# Side-chain swaps in a nanobody against a Planctomycetota globin

The target was a globin from Planctomycetota, possibly one domain of a larger protein: MLPLGQSDSTPTATIFQRLGGAEPFWRIARAFYGRIDKHTDLRPMFPADLEEPIRNQAEFLMQYFGGPQDYSNRKGHPRLRMRHAPYKIGVAERNWWMDTMRLALEDAAIPEPERGEMIKYFEHVATFLINTD

The starting design was a 121-residue nanobody: QVQLQESGGGVVGPGGSLRLACAFSGRTISGYVMAWFRQTPGEERDFVAAISKSGSRTSYGDFVEGRFTITRDNAKNTVNLQMNFLKPEDTADYYCAALDTKRFSIEIDYWGQGTQVTVSS

In silico complex, binder last:
Amino acid sequence: MLPLGQSDSTPTATIFQRLGGAEPFWRIARAFYGRIDKHTDLRPMFPADLEEPIRNQAEFLMQYFGGPQDYSNRKGHPRLRMRHAPYKIGVAERNWWMDTMRLALEDAAIPEPERGEMIKYFEHVATFLINTD
Amino acid sequence: QVQLQESGGGVVGPGGSLRLACAFSGRTISGYVMAWFRQTPGEERDFVAAISKSGSRTSYGDFVEGRFTITRDNAKNTVNLQMNFLKPEDTADYYCAALDTKRFSIEIDYWGQGTQVTVSS
């Protein structure tokens, strides 16, 4: 028996709700790009100003994991889309990206099981960053 | 007006099949990784499937269990999701998505409007 006498059914909660809102996603994005900023091999593949990439990633991850629709609402404006010359992205670069993200999740203190669930998604999508078929 | 347009959703009995299609309005799919996601009300979007620009790599969410097949036809500017052996648990809105790999990021560049799939007995 629960010591607090709780009778409520456990609702299905999104990762956004389970992490307590938006702040953890900003921590992830800042940690990720903080590490990118110092990564000798990856840094040249990213724009000089990392603030827009940080915002894009935080808002995208919030939305994907059950949070507000801010990313979709904002992304409809063409001027907010980044463009830069194609870089060769192979397996090594994909693996560096995934390693950086794993470390960012740790830096942001993302708990289990949420961290593992997020990593599972990242594993699926990171392979599609490879552009050297 | 650049957007993704889904079609092929509908109502089907358990064990049935549906074929979803997605097309880019005003743009070719050839430069994009194409993907399908699904969502039930109040839930996160679930990854369903993705296919690389050339079609050489595909990936599926675990719940697919070999029942769905993503394909693309760059000449016809379409991506399809063949869904077989449908279960009530597959009831959801299905969204097409496009990712431009010119940016080293996983943020989706375009989302479709969604097409409803309902599997009911």
């Amino acid at each position: 028996m629960l010591p607090l006498g709780q009778s409520d059914s456990t609702p299905t909660a999104t990762i956004f709700q389970r992490l307590g809102g938006a702040e953890p996603f900003w921590r992830i994005a800042r940690a990720f790009y903080g590490r990118i900023d110092k990564h000798t091999d990856l840094r040249p593949m990213f724009p000089a100003d990392l603030e827009e990439p940080i915002r894009n990633q935080a808002e995208f991850l919030m939305q994907y994991f059950g949070g507000p629709q801010d990313y979709s609402n904002r992304k409809g404006h063409p001027r907010l889309r980044m463009r830069h010359a194609p870089y060769k992205i192979g397996v090594a670069e994909r693996n560096w990206w995934m390693d950086t993200m794993r470390l960012a999740l740790e830096d942001a203190a993302i708990p289990e099981p949420e961290r593992g669930e997020m990593i599972k998604y990242f594993e699926h999508v990171a392979t599609f960053l490879i552009n050297t078929d | 007006q650049v957007q993704l347009q889904e079609s092929g959703g509908g109502v089907v009995g358990p064990g049935g099949s549906l074929r979803l299609a997605c097309a880019f309005s005003g743009r070719t799919i050839s430069g994009y990784v194409m993907a399908w996601f699904r969502q039930t009300p109040g839930e996160e979007r679930d990854f369903v499937a993705a296919i690389s620009k050339s079609g050489s790599r595909t990936s599926y969410g675990d719940f697919v269990e070999g029942r769905f097949t993503i394909t693309r036809d760059n000449a016809k500017n379409t991506v399809n999701l063949q869904m077989n052996f449908l279960k009530p648990e597959d009831t959801a809105d299905y969204y097409c998505a496009a990712l431009d790999t010119k940016r080293f990021s996983i943020e989706i560049d375009y989302w479709g409007q969604g097409t409803q799939v309902t599997v009911s007995s």

All structures and outcomes described here were computational predictions, not experimental measurements. Residues are numbered sequentially along each chain, not by an antibody scheme.

In the starting model, CDR3 set F104 and I106 against a largely hydrophobic patch around target W97 and L129, with E107 and I108 on target F60. Framework residues F37, R45 and F47 covered target Y64, Y121 and H124. The binder's V33, A50 and S59 surrounded target F128, while S54 and R57 in CDR2 reached target D133. Each trial modified the best design so far, called the reference, and was compared with it.

Trial 1. The CDR2 swaps A50W and R57T ranked worse than the starting design. Tryptophan kept alanine's contact with target F128 and added T127. Threonine, however, gave up arginine's salt bridge to target D133, along with its packing and hydrogen bond at target I130. That loss was a plausible cause, though the bulky tryptophan may have contributed.

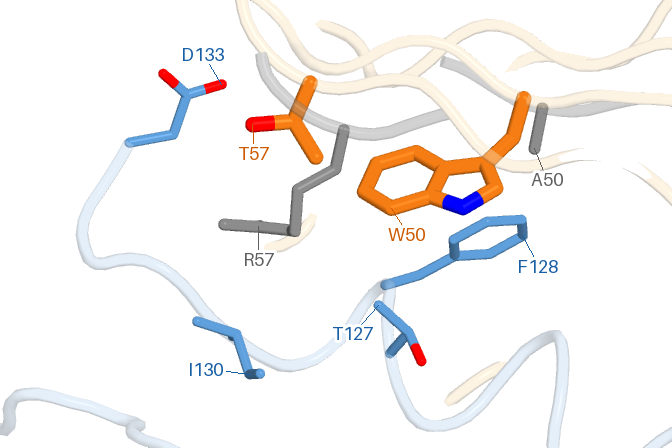
R57T and A50W beside target T127, F128, I130 and D133, with old side chains gray, new ones orange and target residues blue. Each close-up shows one of several predicted models, with close polar atoms joined by dashes; the text goes by what most predictions agree on, which may be fewer bonds.

Trial 2. With R103V and D109E in CDR3, predicted affinity fell sharply. In the reference, R103 lay against target M82, and D109 formed a salt bridge with target R81. Glutamate preserved the charge but lengthened the side chain, while valine was short and branched. The variant could not be placed reliably, so neither swap could be singled out.

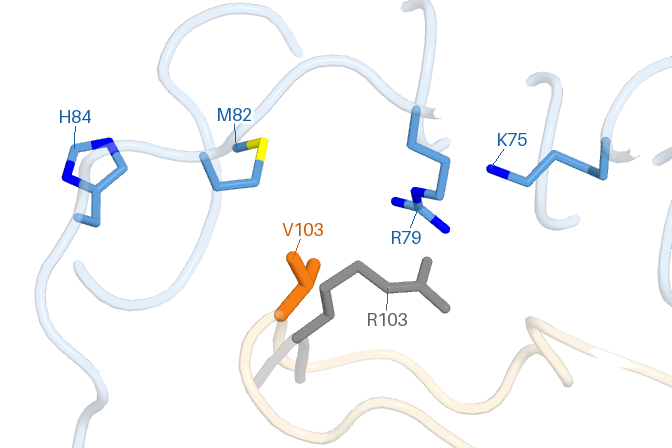
R103V with target K75, R79, M82 and H84.

Trial 3. Pairing V33E in CDR1 with Y110H in CDR3 was strongly disfavored by the calculation. V33 had rested on target F128, whereas Y110 only grazed target R81. No dependable model of the new complex emerged. Burying a carboxylate against a phenyl ring would be costly, but that explanation remained an inference.

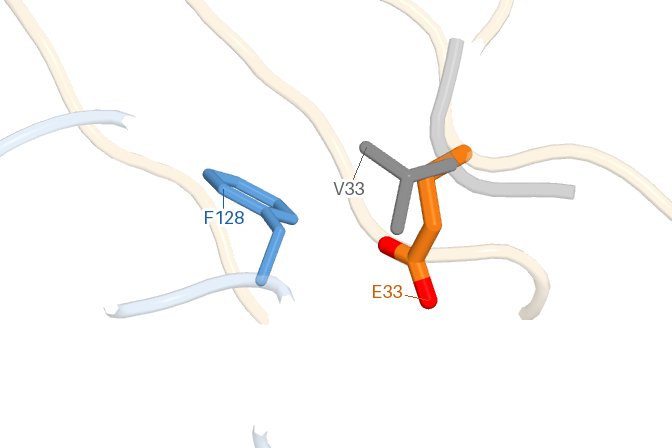
V33E next to target F128.

Trial 4. S59T in CDR2 and Y110F in CDR3 left the ranking essentially unchanged, and the reference was retained. Position 59 shifted its packing from target F128 to T127, and position 110 lost its faint contact with target R81. Both conservative changes appeared to be tolerated.

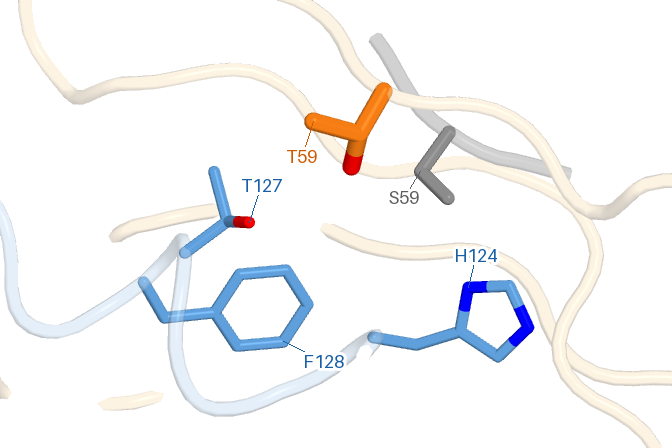
S59T near target H124, T127 and F128.

Trial 5. With S54T and R57G in CDR2, predicted affinity fell. Threonine preserved the hydrogen bond to target D133, but glycine lost arginine's links to target I130 and D133 and merely brushed F128. Together with trial 1, this suggested that a small residue could not stand in for R57.

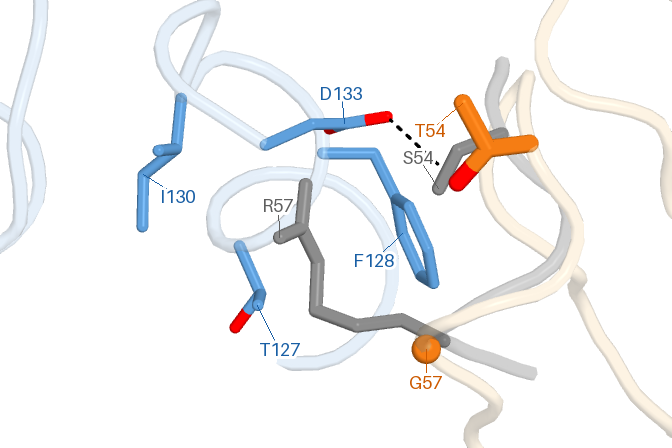
R57G and S54T with target T127, F128, I130 and D133.

Trial 6. S54G in CDR2 and L99V in CDR3 were favored by the calculation, and the variant became the reference. Leucine had made no lasting target contact, whereas the shorter valine packed against target F128, as the binder's A35 and F37 now also did. G54 hydrogen-bonded to target D133 through its backbone, and the binder's S52 gained a bond to the same aspartate. Smaller residues may have let the surfaces settle closer, though the swaps were not tested separately.

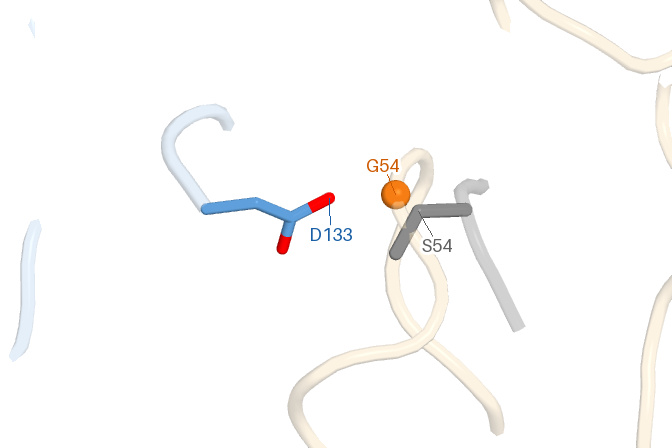
S54G beside target D133.

Trial 7. The CDR1 swaps S30G and V33A raised predicted affinity and were carried forward. Position 30 had no stable target contact before or after, and alanine kept valine's packing on target F128. The gains lay elsewhere: the backbone of S56 bonded to target D133, S59 packed against target H124, and D62 formed a salt bridge with target K120. Trimming CDR1 may have allowed the nanobody to reseat.

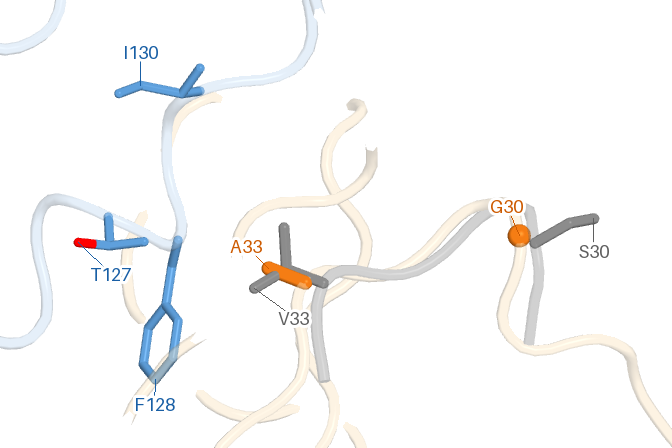
V33A and S30G with target T127, F128 and I130.

Trial 8. A variant with R57I in CDR2 and R103D in CDR3 ranked worse. Isoleucine retained the packing on target I130. R103 had only skimmed the target, while aspartate formed a salt bridge with target R81, hydrogen-bonded to H84 and packed against Y87. Elsewhere, S59 lost its bond to the backbone of target H124, and E107 left target Q57. The attractive local contacts may have come at the expense of the wider fit.

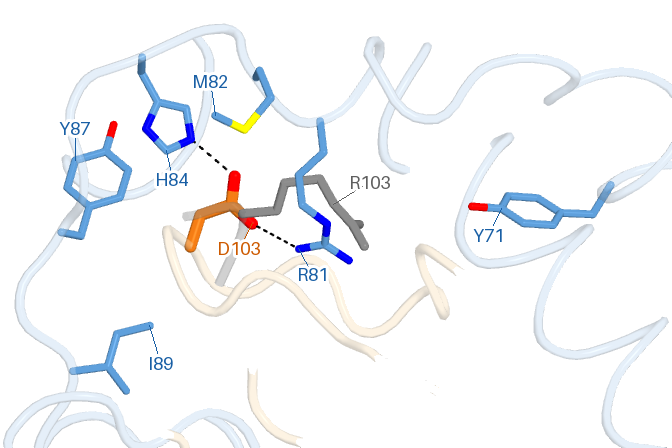
R103D among target Y71, R81, M82, H84, Y87 and I89.

Trial 9. S59R in CDR2 combined with D109N in CDR3 was disfavored by the calculation. Arginine still engaged target H124 but brought its positive charge close to target R94, a likely source of repulsion. Position 109 lost the hydrogen bond its backbone made to target K75. Although E107 gained a bond to target Y71, the backbone bonds from Y60 to target H124 and from I108 to target Y71 disappeared.

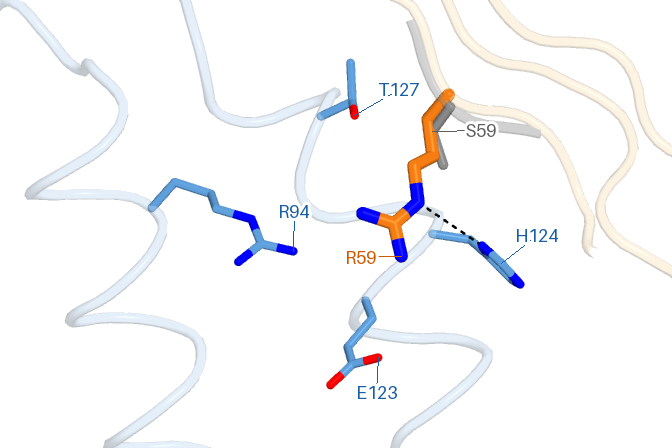
S59R with target R94, E123, H124 and T127.

Trial 10. G55F in CDR2 and Y110W in CDR3 lowered predicted affinity. Tryptophan packed against target R81, where tyrosine had only grazed target K75. Meanwhile, binder positions 52, 54, 55 and 56 all lost hydrogen bonds to target D133. Glycine permits backbone angles that other residues resist, so phenylalanine probably distorted the turn holding that aspartate.

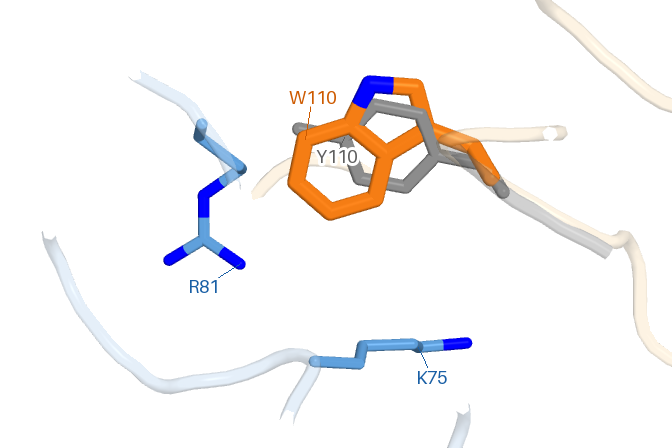
Y110W near target K75 and R81.

Trial 11. With S56Y in CDR2 and F104K in CDR3, the design ranked far worse. S56 had hydrogen-bonded to target D133, and F104 had nestled among target L42, M45, F46, I89, W97 and L129. The calculation found no trustworthy arrangement for the variant. A charged lysine would suit that hydrophobic pocket poorly, and tyrosine may also have crowded the CDR2 turn.

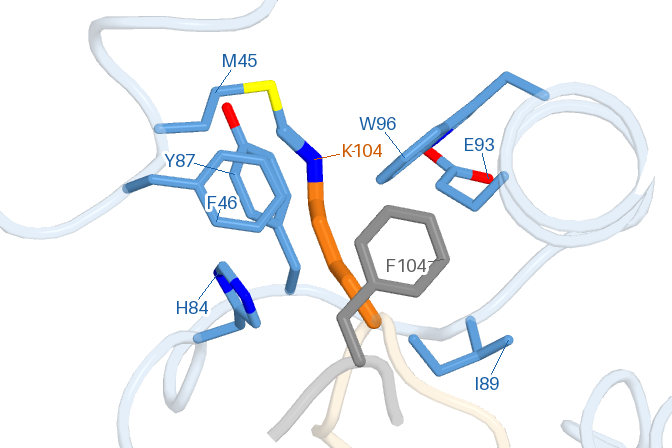
F104K with target M45, F46, H84, Y87, I89, E93 and W96.

Trial 12. With the CDR3 swaps K102R and S105K, predicted affinity rose, and both entered the reference. Position 102 extended its light contact with target H84 to A85, and position 105 extended its own from target L129 to F128. S59 lost its bond to the backbone of target H124, and I106 lost its packing on target F122. These contacts did not explain the improvement.

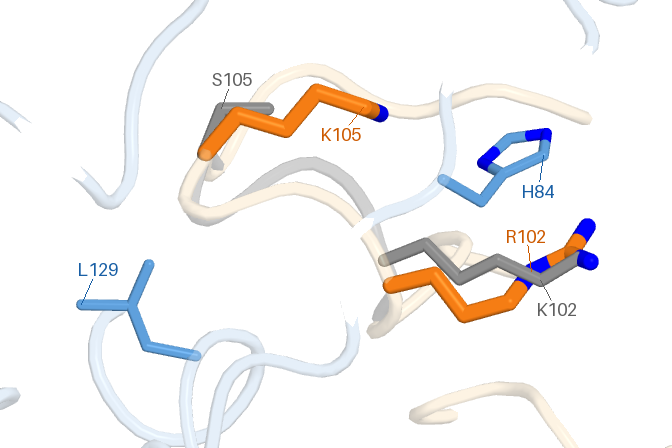
K102R and S105K beside target H84 and L129.

Trial 13. A50G in CDR2 together with R102Y in CDR3 was disfavored by the calculation. Tyrosine replaced arginine's glancing contacts with packing on target R83 and a bond to the backbone of target H84. Glycine, however, removed the methyl group that had rested on target T127 and F128, and the backbone of S56 lost its bond to target D133. These losses may have outweighed the gains, even though F47 picked up contact with target F128.

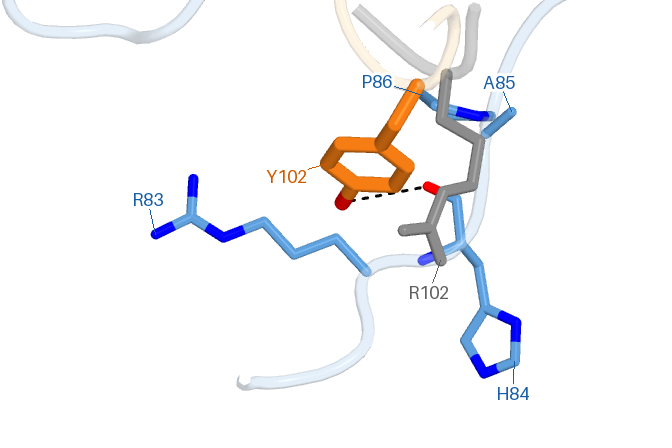
R102Y with target R83, H84, A85 and P86.

Trial 14. T58L in CDR2 and R103K in CDR3 ranked about level with the reference and were not kept. Leucine, like threonine, just reached target T127. Lysine exchanged arginine's slight contacts with target R81 and H84 for equally slight ones nearby, consistent with both positions being peripheral.

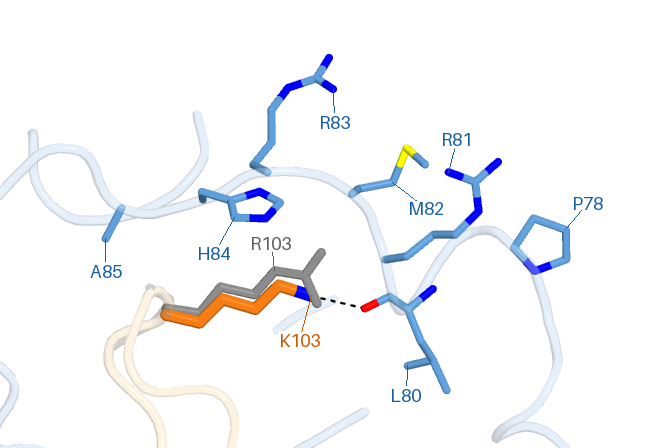
R103K near target L80, R81, M82, H84 and A85.

Trial 15. After the CDR3 swaps T101I and Y110H, predicted affinity fell. Isoleucine kept the backbone hydrogen bond to target N131 and added packing there, while F104 regained contact with target L42. Neither residue at position 110 engaged the target consistently. The contacts offered no clear reason for the decline.

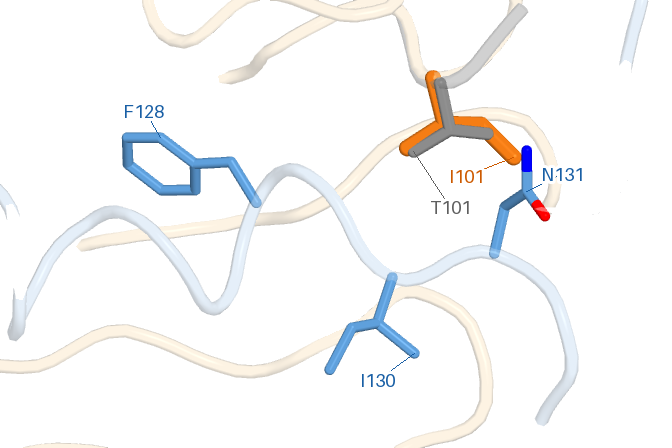
T101I with target F128, I130 and N131.

The best design was the reference set in trial 12, carrying S30G, V33A, S54G, L99V, K102R and S105K. It ranked far better than the start, and its interface was predicted with confidence.

Its sequence was: QVQLQESGGGVVGPGGSLRLACAFSGRTIGGYAMAWFRQTPGEERDFVAAISKGGSRTSYGDFVEGRFTITRDNAKNTVNLQMNFLKPEDTADYYCAAVDTRRFKIEIDYWGQGTQVTVSS

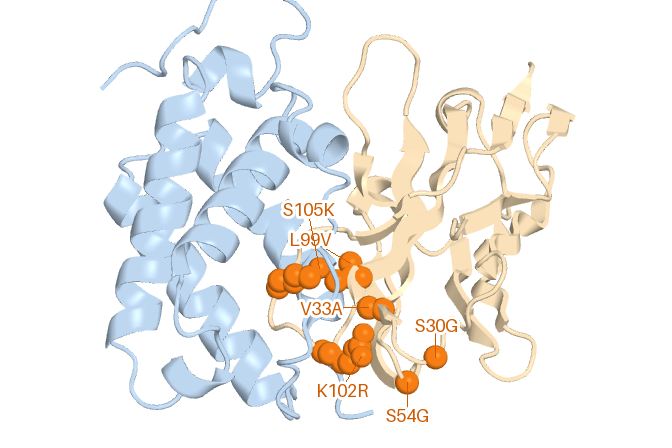
The whole final complex, with the target pale blue, the binder pale orange and side chains that differ from the start as orange spheres.

Against this globin, the predictions favored a hydrophobic CDR3 anchor, with F104 and I106 around target W97 and L129, supported by E107 and I108 on target F60 and Y71. The framework aromatics F37 and F47 covered target Y64, Y121 and H124, and acidic D62 paired with target K120. Around target F128, the preferred binder residues were small and nonpolar: A33, A35, A50 and V99. Target D133 was best held by a serine- and glycine-rich turn at binder positions 52 to 56, followed by R57 on target I130. The binder's R102 and K105 were favored as a pair, for unclear reasons.

Because swaps came in pairs, the warnings were less certain. The predictions argued against charge at binder positions 33 and 104, bulk at 55 and 56, replacing A50 or R57, and a positive residue at 59 near target R94. New contacts along the target's R81 to Y87 stretch brought no net benefit in trials 8, 10 and 13, where established ones elsewhere were lost.